The target is the ribosome association toxin RatA from Limnohabitans.

Target sequence: MFKRDFLKICSWLLALAYVCLSNAHAQSQDFNVKVDVAQQGAVFHTQASFYLPLNGCQAYKYITDYDVAKSIPGVIESTTTRIDARKARVERVMQERILMFPIKMHAVLEFTETPGQGTDFVQISGEAKSYKGAWRLETDANGTLFKYRAESEPDSVFPKAVIEYFIKNRVKSSFEAMAKAGAERAKQPC

Starting minibinder sequence: NDMSDEEADALVREAETLPMPGWLLEAIKEAAQKVKDADPDEDDEEVKDDAKQAQIIVALYKKHNQ

All structures and effects on binding described here come from computation, not from measurement.

## Mutant 1

Two binder substitutions come together: Ala27 to Trp in helix 2 and Ile57 to Leu in helix 3. Ala27 sits against target Leu99, Met100 and Phe101, while Ile57 touches target Leu99 and Phe166. Predicted binding is reduced, so the starting design remains the parent sequence. The mutant cannot be placed reliably on the target. Tryptophan may be too large for the space around alanine, although leucine's different branching could also matter.

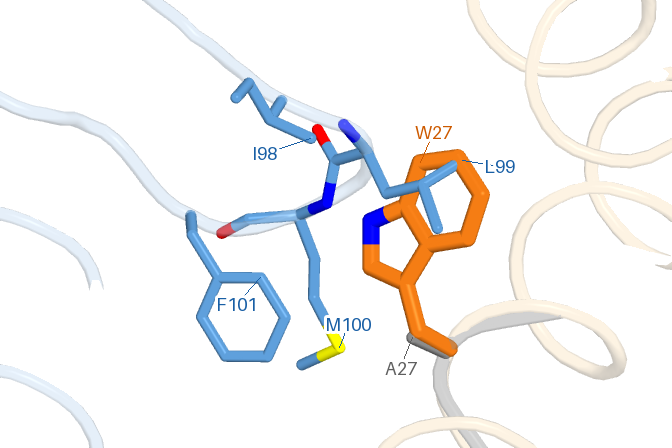
Binder Ala27 to Trp, overlaid on the parent's pose near target Ile98, Leu99, Met100 and Phe101, with the old side chain gray, the new one orange and target residues blue. Dashes in these pictures mark polar contacts in a single prediction; the description keeps to bonds found in a majority of the models.

## Mutant 2

In binder helix 3, the substitutions are Gln53 to Glu and Leu60 to Ser. Gln53 contacts target Ile98, Leu99 and Phe166 and hydrogen bonds to the Leu99 backbone, while Leu60 rests on target Tyr165. This mutant is expected to be a weaker binder, and its bound position is uncertain. Either change could be responsible: glutamate replaces a hydrogen bond donor with a charge, and serine gives up nonpolar surface.

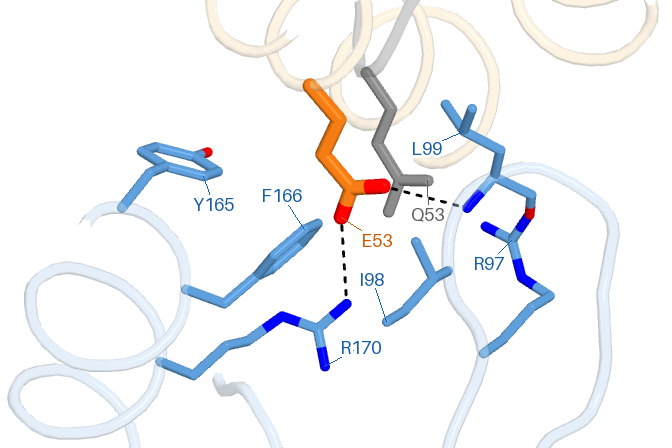
Binder Gln53 to Glu, with target residues including Ile98, Leu99 and Phe166.

## Mutant 3

Binder Ala27 to Val is paired with His64 to Tyr. The alanine faces target Leu99, Met100 and Phe101, and the histidine, late in helix 3, touches target Ala161. The pair reduces predicted binding and yields no dependable model of the complex. A second loss with a larger residue at binder position 27 suggests limited room, but neither mutant changes that position alone.

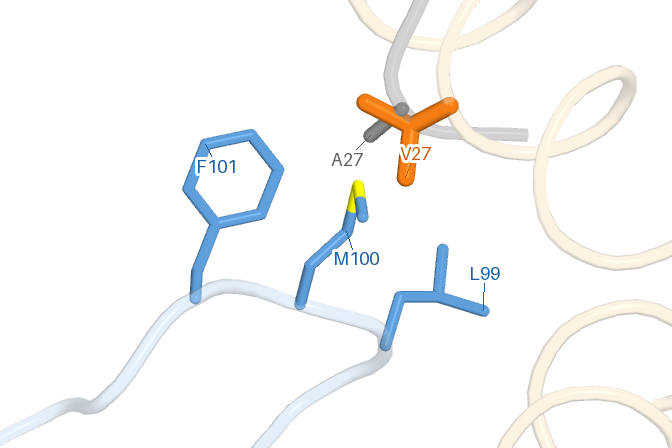
Binder Ala27 to Val beside target Leu99, Met100 and Phe101.

## Mutant 4

Here the binder carries Trp23 to Lys and His64 to Leu. Trp23, in helix 2, lies among target Phe2, Phe101, Val157 and Phe158, and His64 meets target Ala161. A weaker binder is expected. There is no trustworthy structure to inspect, but a charged lysine seems poorly suited to such a hydrophobic cluster. The leucine's share is unknown.

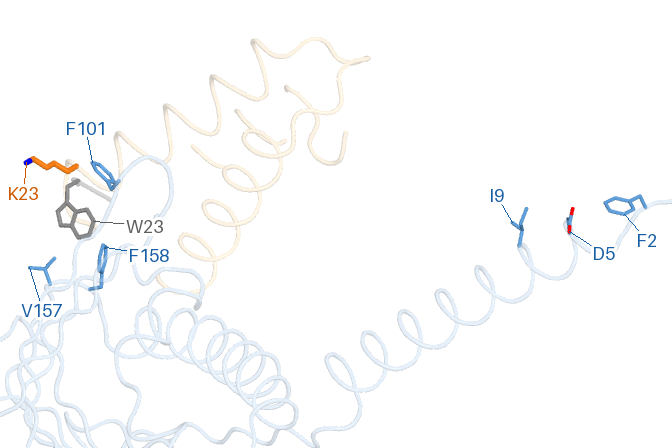
Binder Trp23 to Lys, with target residues including Phe2, Phe101, Val157 and Phe158.

## Mutant 5

Two neighbors in binder helix 3 become aromatic, Ile56 to Phe and Ile57 to Tyr. The first isoleucine touches target Tyr165, and the second touches target Leu99 and Phe166. Predicted binding is reduced, with no clear docking arrangement. One or both rings may crowd the target helix that carries Tyr165 and Phe166.

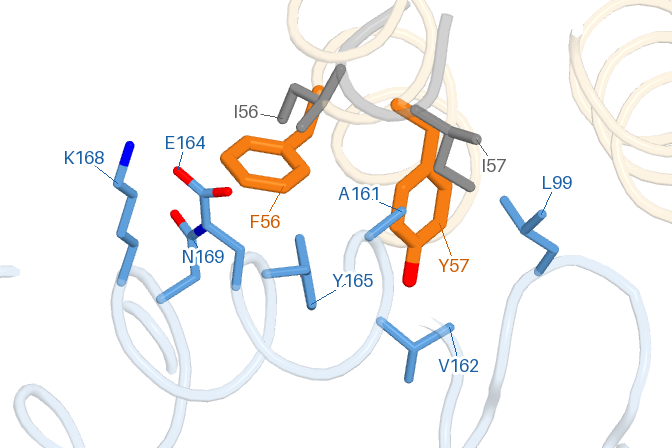
Binder Ile56 to Phe and Ile57 to Tyr, with target residues including Leu99, Val162 and Tyr165.

## Mutant 6

The only substitution is Glu46 to Val, in binder helix 3. The glutamate lies against target Arg97 and forms a salt bridge with it. Predicted binding is essentially unchanged, and the parent sequence stays. Valine only grazes that arginine and cannot pair with its charge, so the salt bridge appears to be worth little, as is common for ion pairs exposed to water.

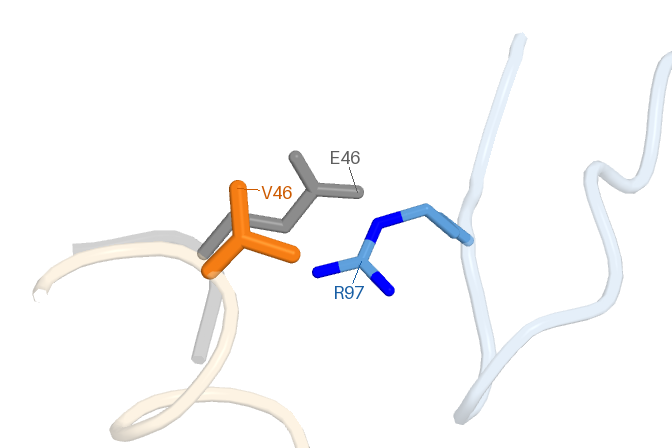
Binder Glu46 to Val next to target Arg97.

## Mutant 7

This mutant combines Asp50 to Ile with Leu60 to Phe in binder helix 3. Asp50 forms a salt bridge with target Arg97 and touches target Leu99, while Leu60 contacts target Tyr165. Predicted binding stays about level, and neither substitution is kept.

Ile50 now lies against target Arg97 and Met100, and binder Asp49 pairs with target Arg170. Phe60 reaches target Pro159, which binder Tyr61 no longer touches, and binder Ala27 loses target Leu99. These gains and losses may roughly cancel.

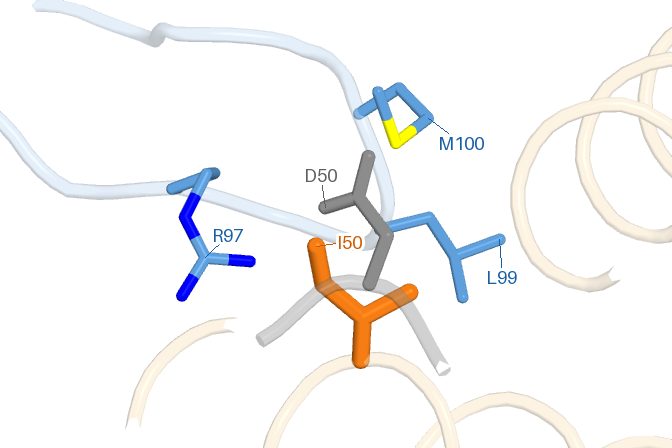
Binder Asp50 to Ile among target Arg97, Leu99 and Met100.

## Mutant 8

Binder helix 3 receives Asp49 to Arg and His64 to Glu. Asp49 has no consistent partner on the target, and His64 touches target Ala161. Predicted binding is improved, making this the new parent sequence.

Arg49 lies against target Arg97 despite their like charges, and Glu64 keeps the contact with target Ala161. That target arginine also loses its packing with binder Glu46 and its salt bridge with binder Asp50. Arginines can stack, which may help, but the contacts do not clearly explain the gain or assign it to either substitution.

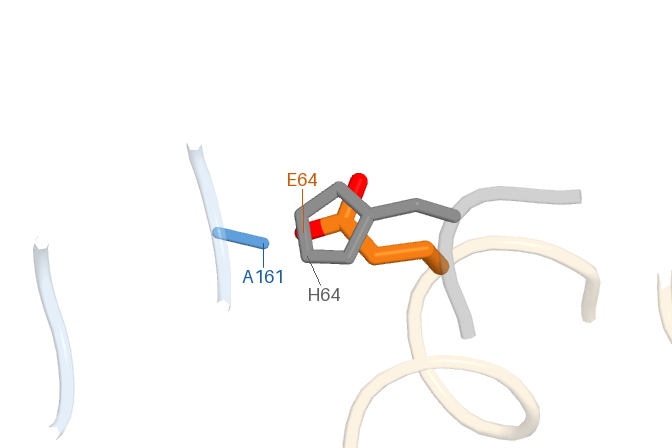
Binder His64 to Glu beside target Ala161.

## Mutant 9

Tyr61 to Met changes a residue in binder helix 3 that rests on Pro159, in a target loop. The mutant is expected to be a stronger binder and becomes the parent sequence. Met61 touches the same proline, while target Arg97 regains its packing with binder Glu46 and its salt bridge with binder Asp50. A flexible methionine may let the helix settle more comfortably than a rigid ring does.

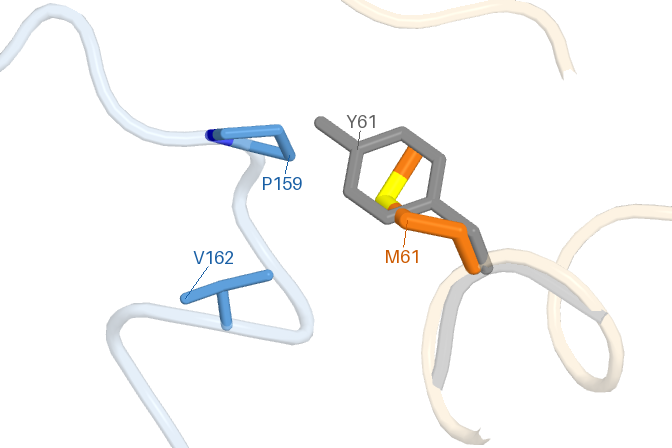
Binder Tyr61 to Met near target Pro159 and Val162, with the old binder overlaid on the new pose.

## Mutant 10

Pro21 to Val alters a binder loop residue that also contacts target Pro159. This time predicted binding is reduced. Valine makes no lasting contact with the target, and a new contact between binder Leu60 and target Val162 apparently does not compensate. Proline probably contributes its own packing, and its rigidity may help shape the loop leading into helix 2.

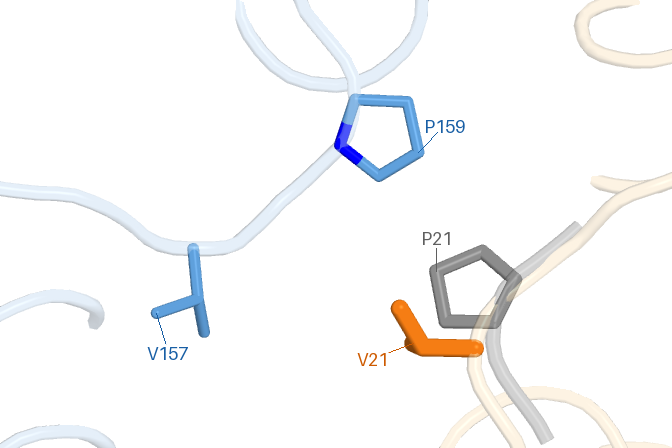
Binder Pro21 to Val with target Val157 and Pro159.

## Mutant 11

The binder substitutions are Glu30 to Tyr, in helix 2, and Ile57 to Trp. Glu30 touches target Met100, and Ile57 now sits among target Leu99, Val162 and Phe166. A much weaker binder is expected, and no reliable complex emerges. Crowding by tryptophan is a plausible cause. Leucine, tyrosine and tryptophan at binder position 57 all accompany losses, suggesting a preference for isoleucine's shape, though each comes with a second substitution.

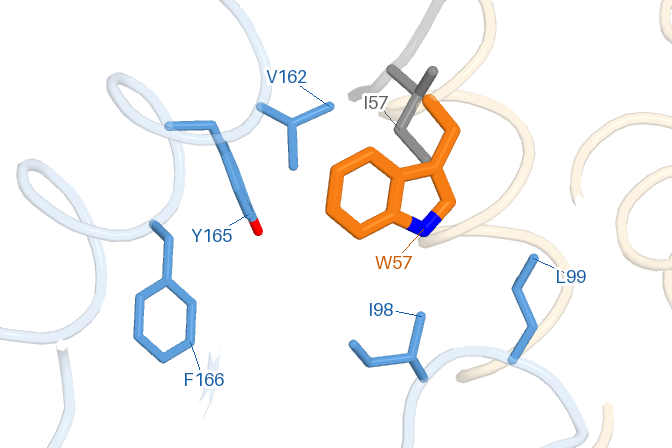
Binder Ile57 to Trp, with target residues including Leu99, Val162 and Phe166.

## Mutant 12

Binder Glu30 to Val comes with Gln53 to Asp. Glu30 contacts target Met100, while Gln53 touches target Ile98, Leu99 and Phe166 and hydrogen bonds to the Leu99 backbone. Together they reduce predicted binding.

Val30 still reaches target Met100, but Asp53 retains only target Phe166, and binder Pro21 loses target Pro159. Binder Arg49 gains a salt bridge to target Glu96 and a hydrogen bond to the target Arg97 backbone, while nearing the like charge of target Arg170. The short, charged aspartate is the likelier cause, consistent with the glutamate in mutant 2.

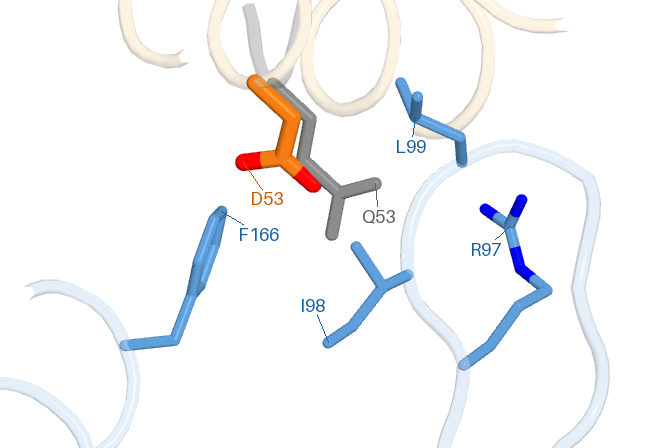
Binder Gln53 to Asp beside target Arg97, Ile98, Leu99 and Phe166.

## Mutant 13

Ala31 to Gln lengthens a side chain in binder helix 2 that only brushes target Leu99. Predicted binding is improved, and the substitution joins the parent sequence.

Gln31 has no stable target contact, so the effect is probably indirect. Binder Ala27 picks up target Met100, binder Arg49 hydrogen bonds to the target Arg97 backbone, and binder Lys34 is no longer near that arginine's like charge. These shifts may outweigh the lost contact between binder Ile57 and target Phe166.

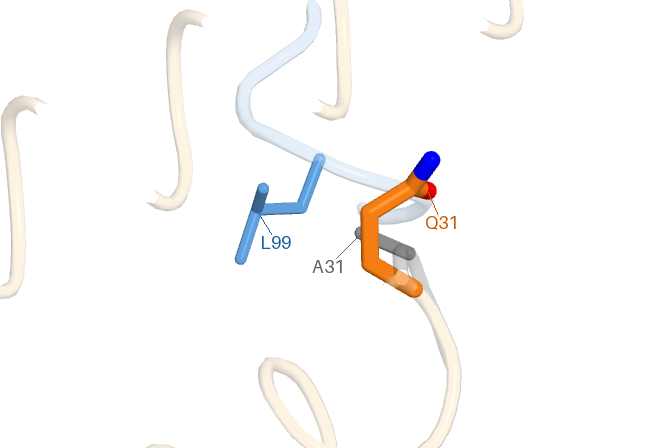
Binder Ala31 to Gln near target Leu99.

## Mutant 14

The binder now takes Gln31 to Val and Asp50 to Arg. Gln31 lacks a regular target partner, whereas Asp50 pairs with target Arg97 and touches target Leu99. The result is expected to be a stronger binder, and both substitutions are carried forward.

Val31 contacts target Leu99, and Arg50 lies across target Leu99 and Met100. Binder Arg49 adds packing on target Arg97 and a hydrogen bond to the target Leu99 backbone, and binder Gln53 picks up target Ile98. Closer coverage of this stretch seems to be worth more than the salt bridge.

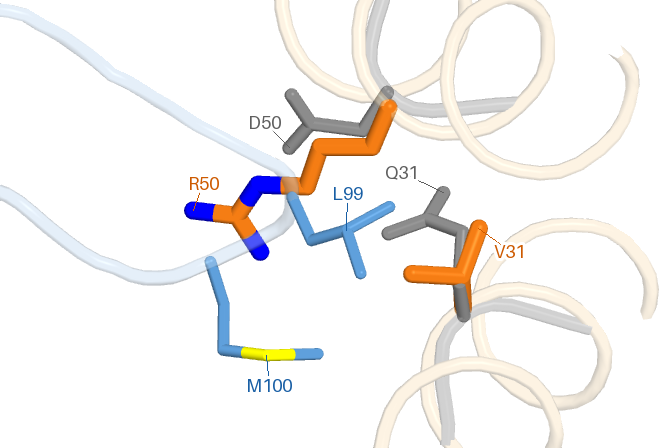
Binder Gln31 to Val and Asp50 to Arg near target Leu99 and Met100, with the old binder overlaid on the new pose.

## Mutant 15

Trp23 to Phe puts a smaller ring where the binder meets target Ile9, Phe101, Val157 and Phe158. There is no appreciable change in predicted binding, and the parent sequence keeps tryptophan. Phenylalanine touches the same residues, and binder Leu24 gains target Phe158. Alongside the lysine in mutant 4, this suggests that hydrophobic character matters more here than the exact ring.

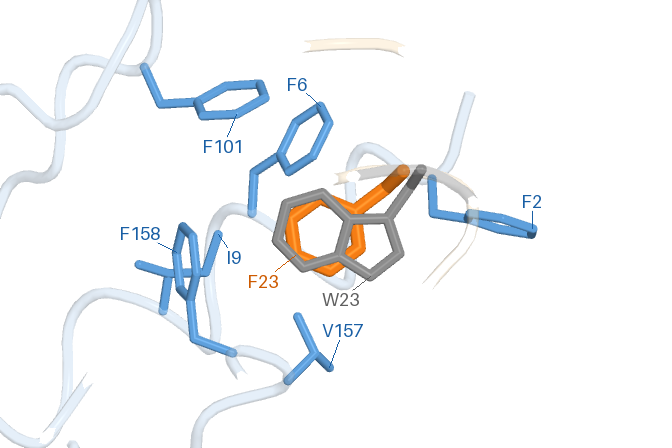
Binder Trp23 to Phe, with target residues including Ile9, Phe101, Val157 and Phe158.

## Mutant 16

Val31 to Ala trims a binder side chain that rests on target Leu99. Predicted binding is practically unchanged, so valine stays. Alanine makes only glancing contact with that leucine, and binder Ala27 loses target Met100. This mutant differs from mutant 9 only by Arg50 yet matches mutant 14, which points to Asp50 to Arg as the main source of the gain in mutant 14.

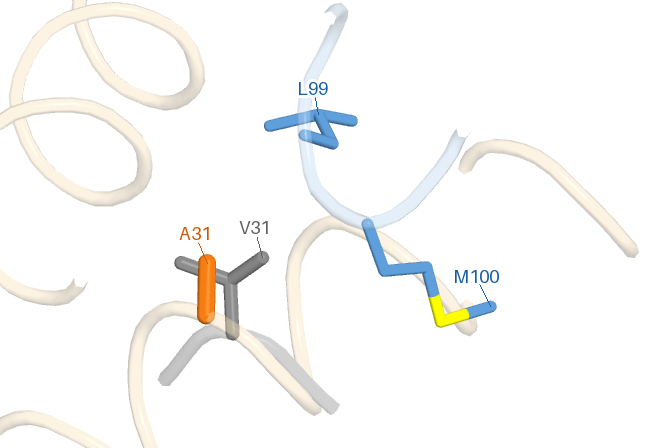
Binder Val31 to Ala beside target Leu99 and Met100.

## Mutant 17

Ile56 to Lys changes a residue in binder helix 3 that lies against target Tyr165. Predicted binding is greatly reduced, and the parent sequence is retained. No convincing bound structure is available, but the loss belongs to this substitution alone. A flexible, charged lysine probably cannot replace isoleucine's compact nonpolar surface against the tyrosine ring.

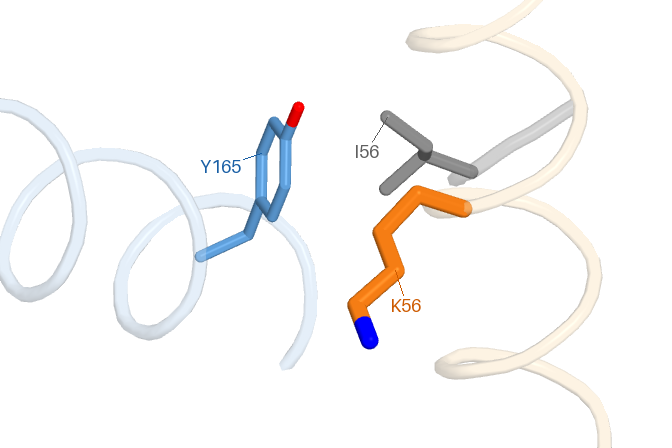
Binder Ile56 to Lys next to target Tyr165.

## What the predictions favor

The best design is mutant 14, which is expected to be a much stronger binder than the start. It differs from the start by Ala31 to Val, Asp49 to Arg, Asp50 to Arg, Tyr61 to Met and His64 to Glu.

Final sequence: NDMSDEEADALVREAETLPMPGWLLEAIKEVAQKVKDADPDEDDEEVKRRAKQAQIIVALMKKENQ

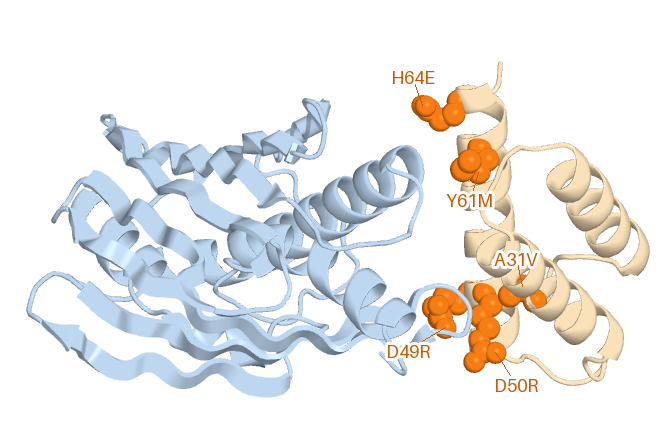
The whole final complex, with the target pale blue, the binder pale orange and side chains that differ from the start as orange spheres.

The predictions favor a largely hydrophobic binder face. Ile56, Ile57 and Leu60 supply aliphatic side chains against the target helix bearing Val162, Tyr165 and Phe166, with the clearest evidence for Ile56. Around target Pro159, the binder does better with proline than valine at 21, and with methionine than tyrosine at 61. Either tryptophan or phenylalanine at binder position 23 suits the cluster around target Phe101 and Phe158.

Along target Arg97 to Phe101, the favored binder has a small Ala27, Arg49 and Gln53 hydrogen bonding to the target backbone, and a long Arg50 covering target Leu99 and Met100. Individual salt bridges to target Arg97 appear dispensable, and binder position 31 accepts alanine or valine once Arg50 is present.

Above all, the predictions argue against lysine at binder position 56. Less firmly, because the evidence comes from paired substitutions, they also disfavor lysine at 23, larger residues at 27, acidic residues at 53 and replacing the isoleucine at 57, especially with tryptophan.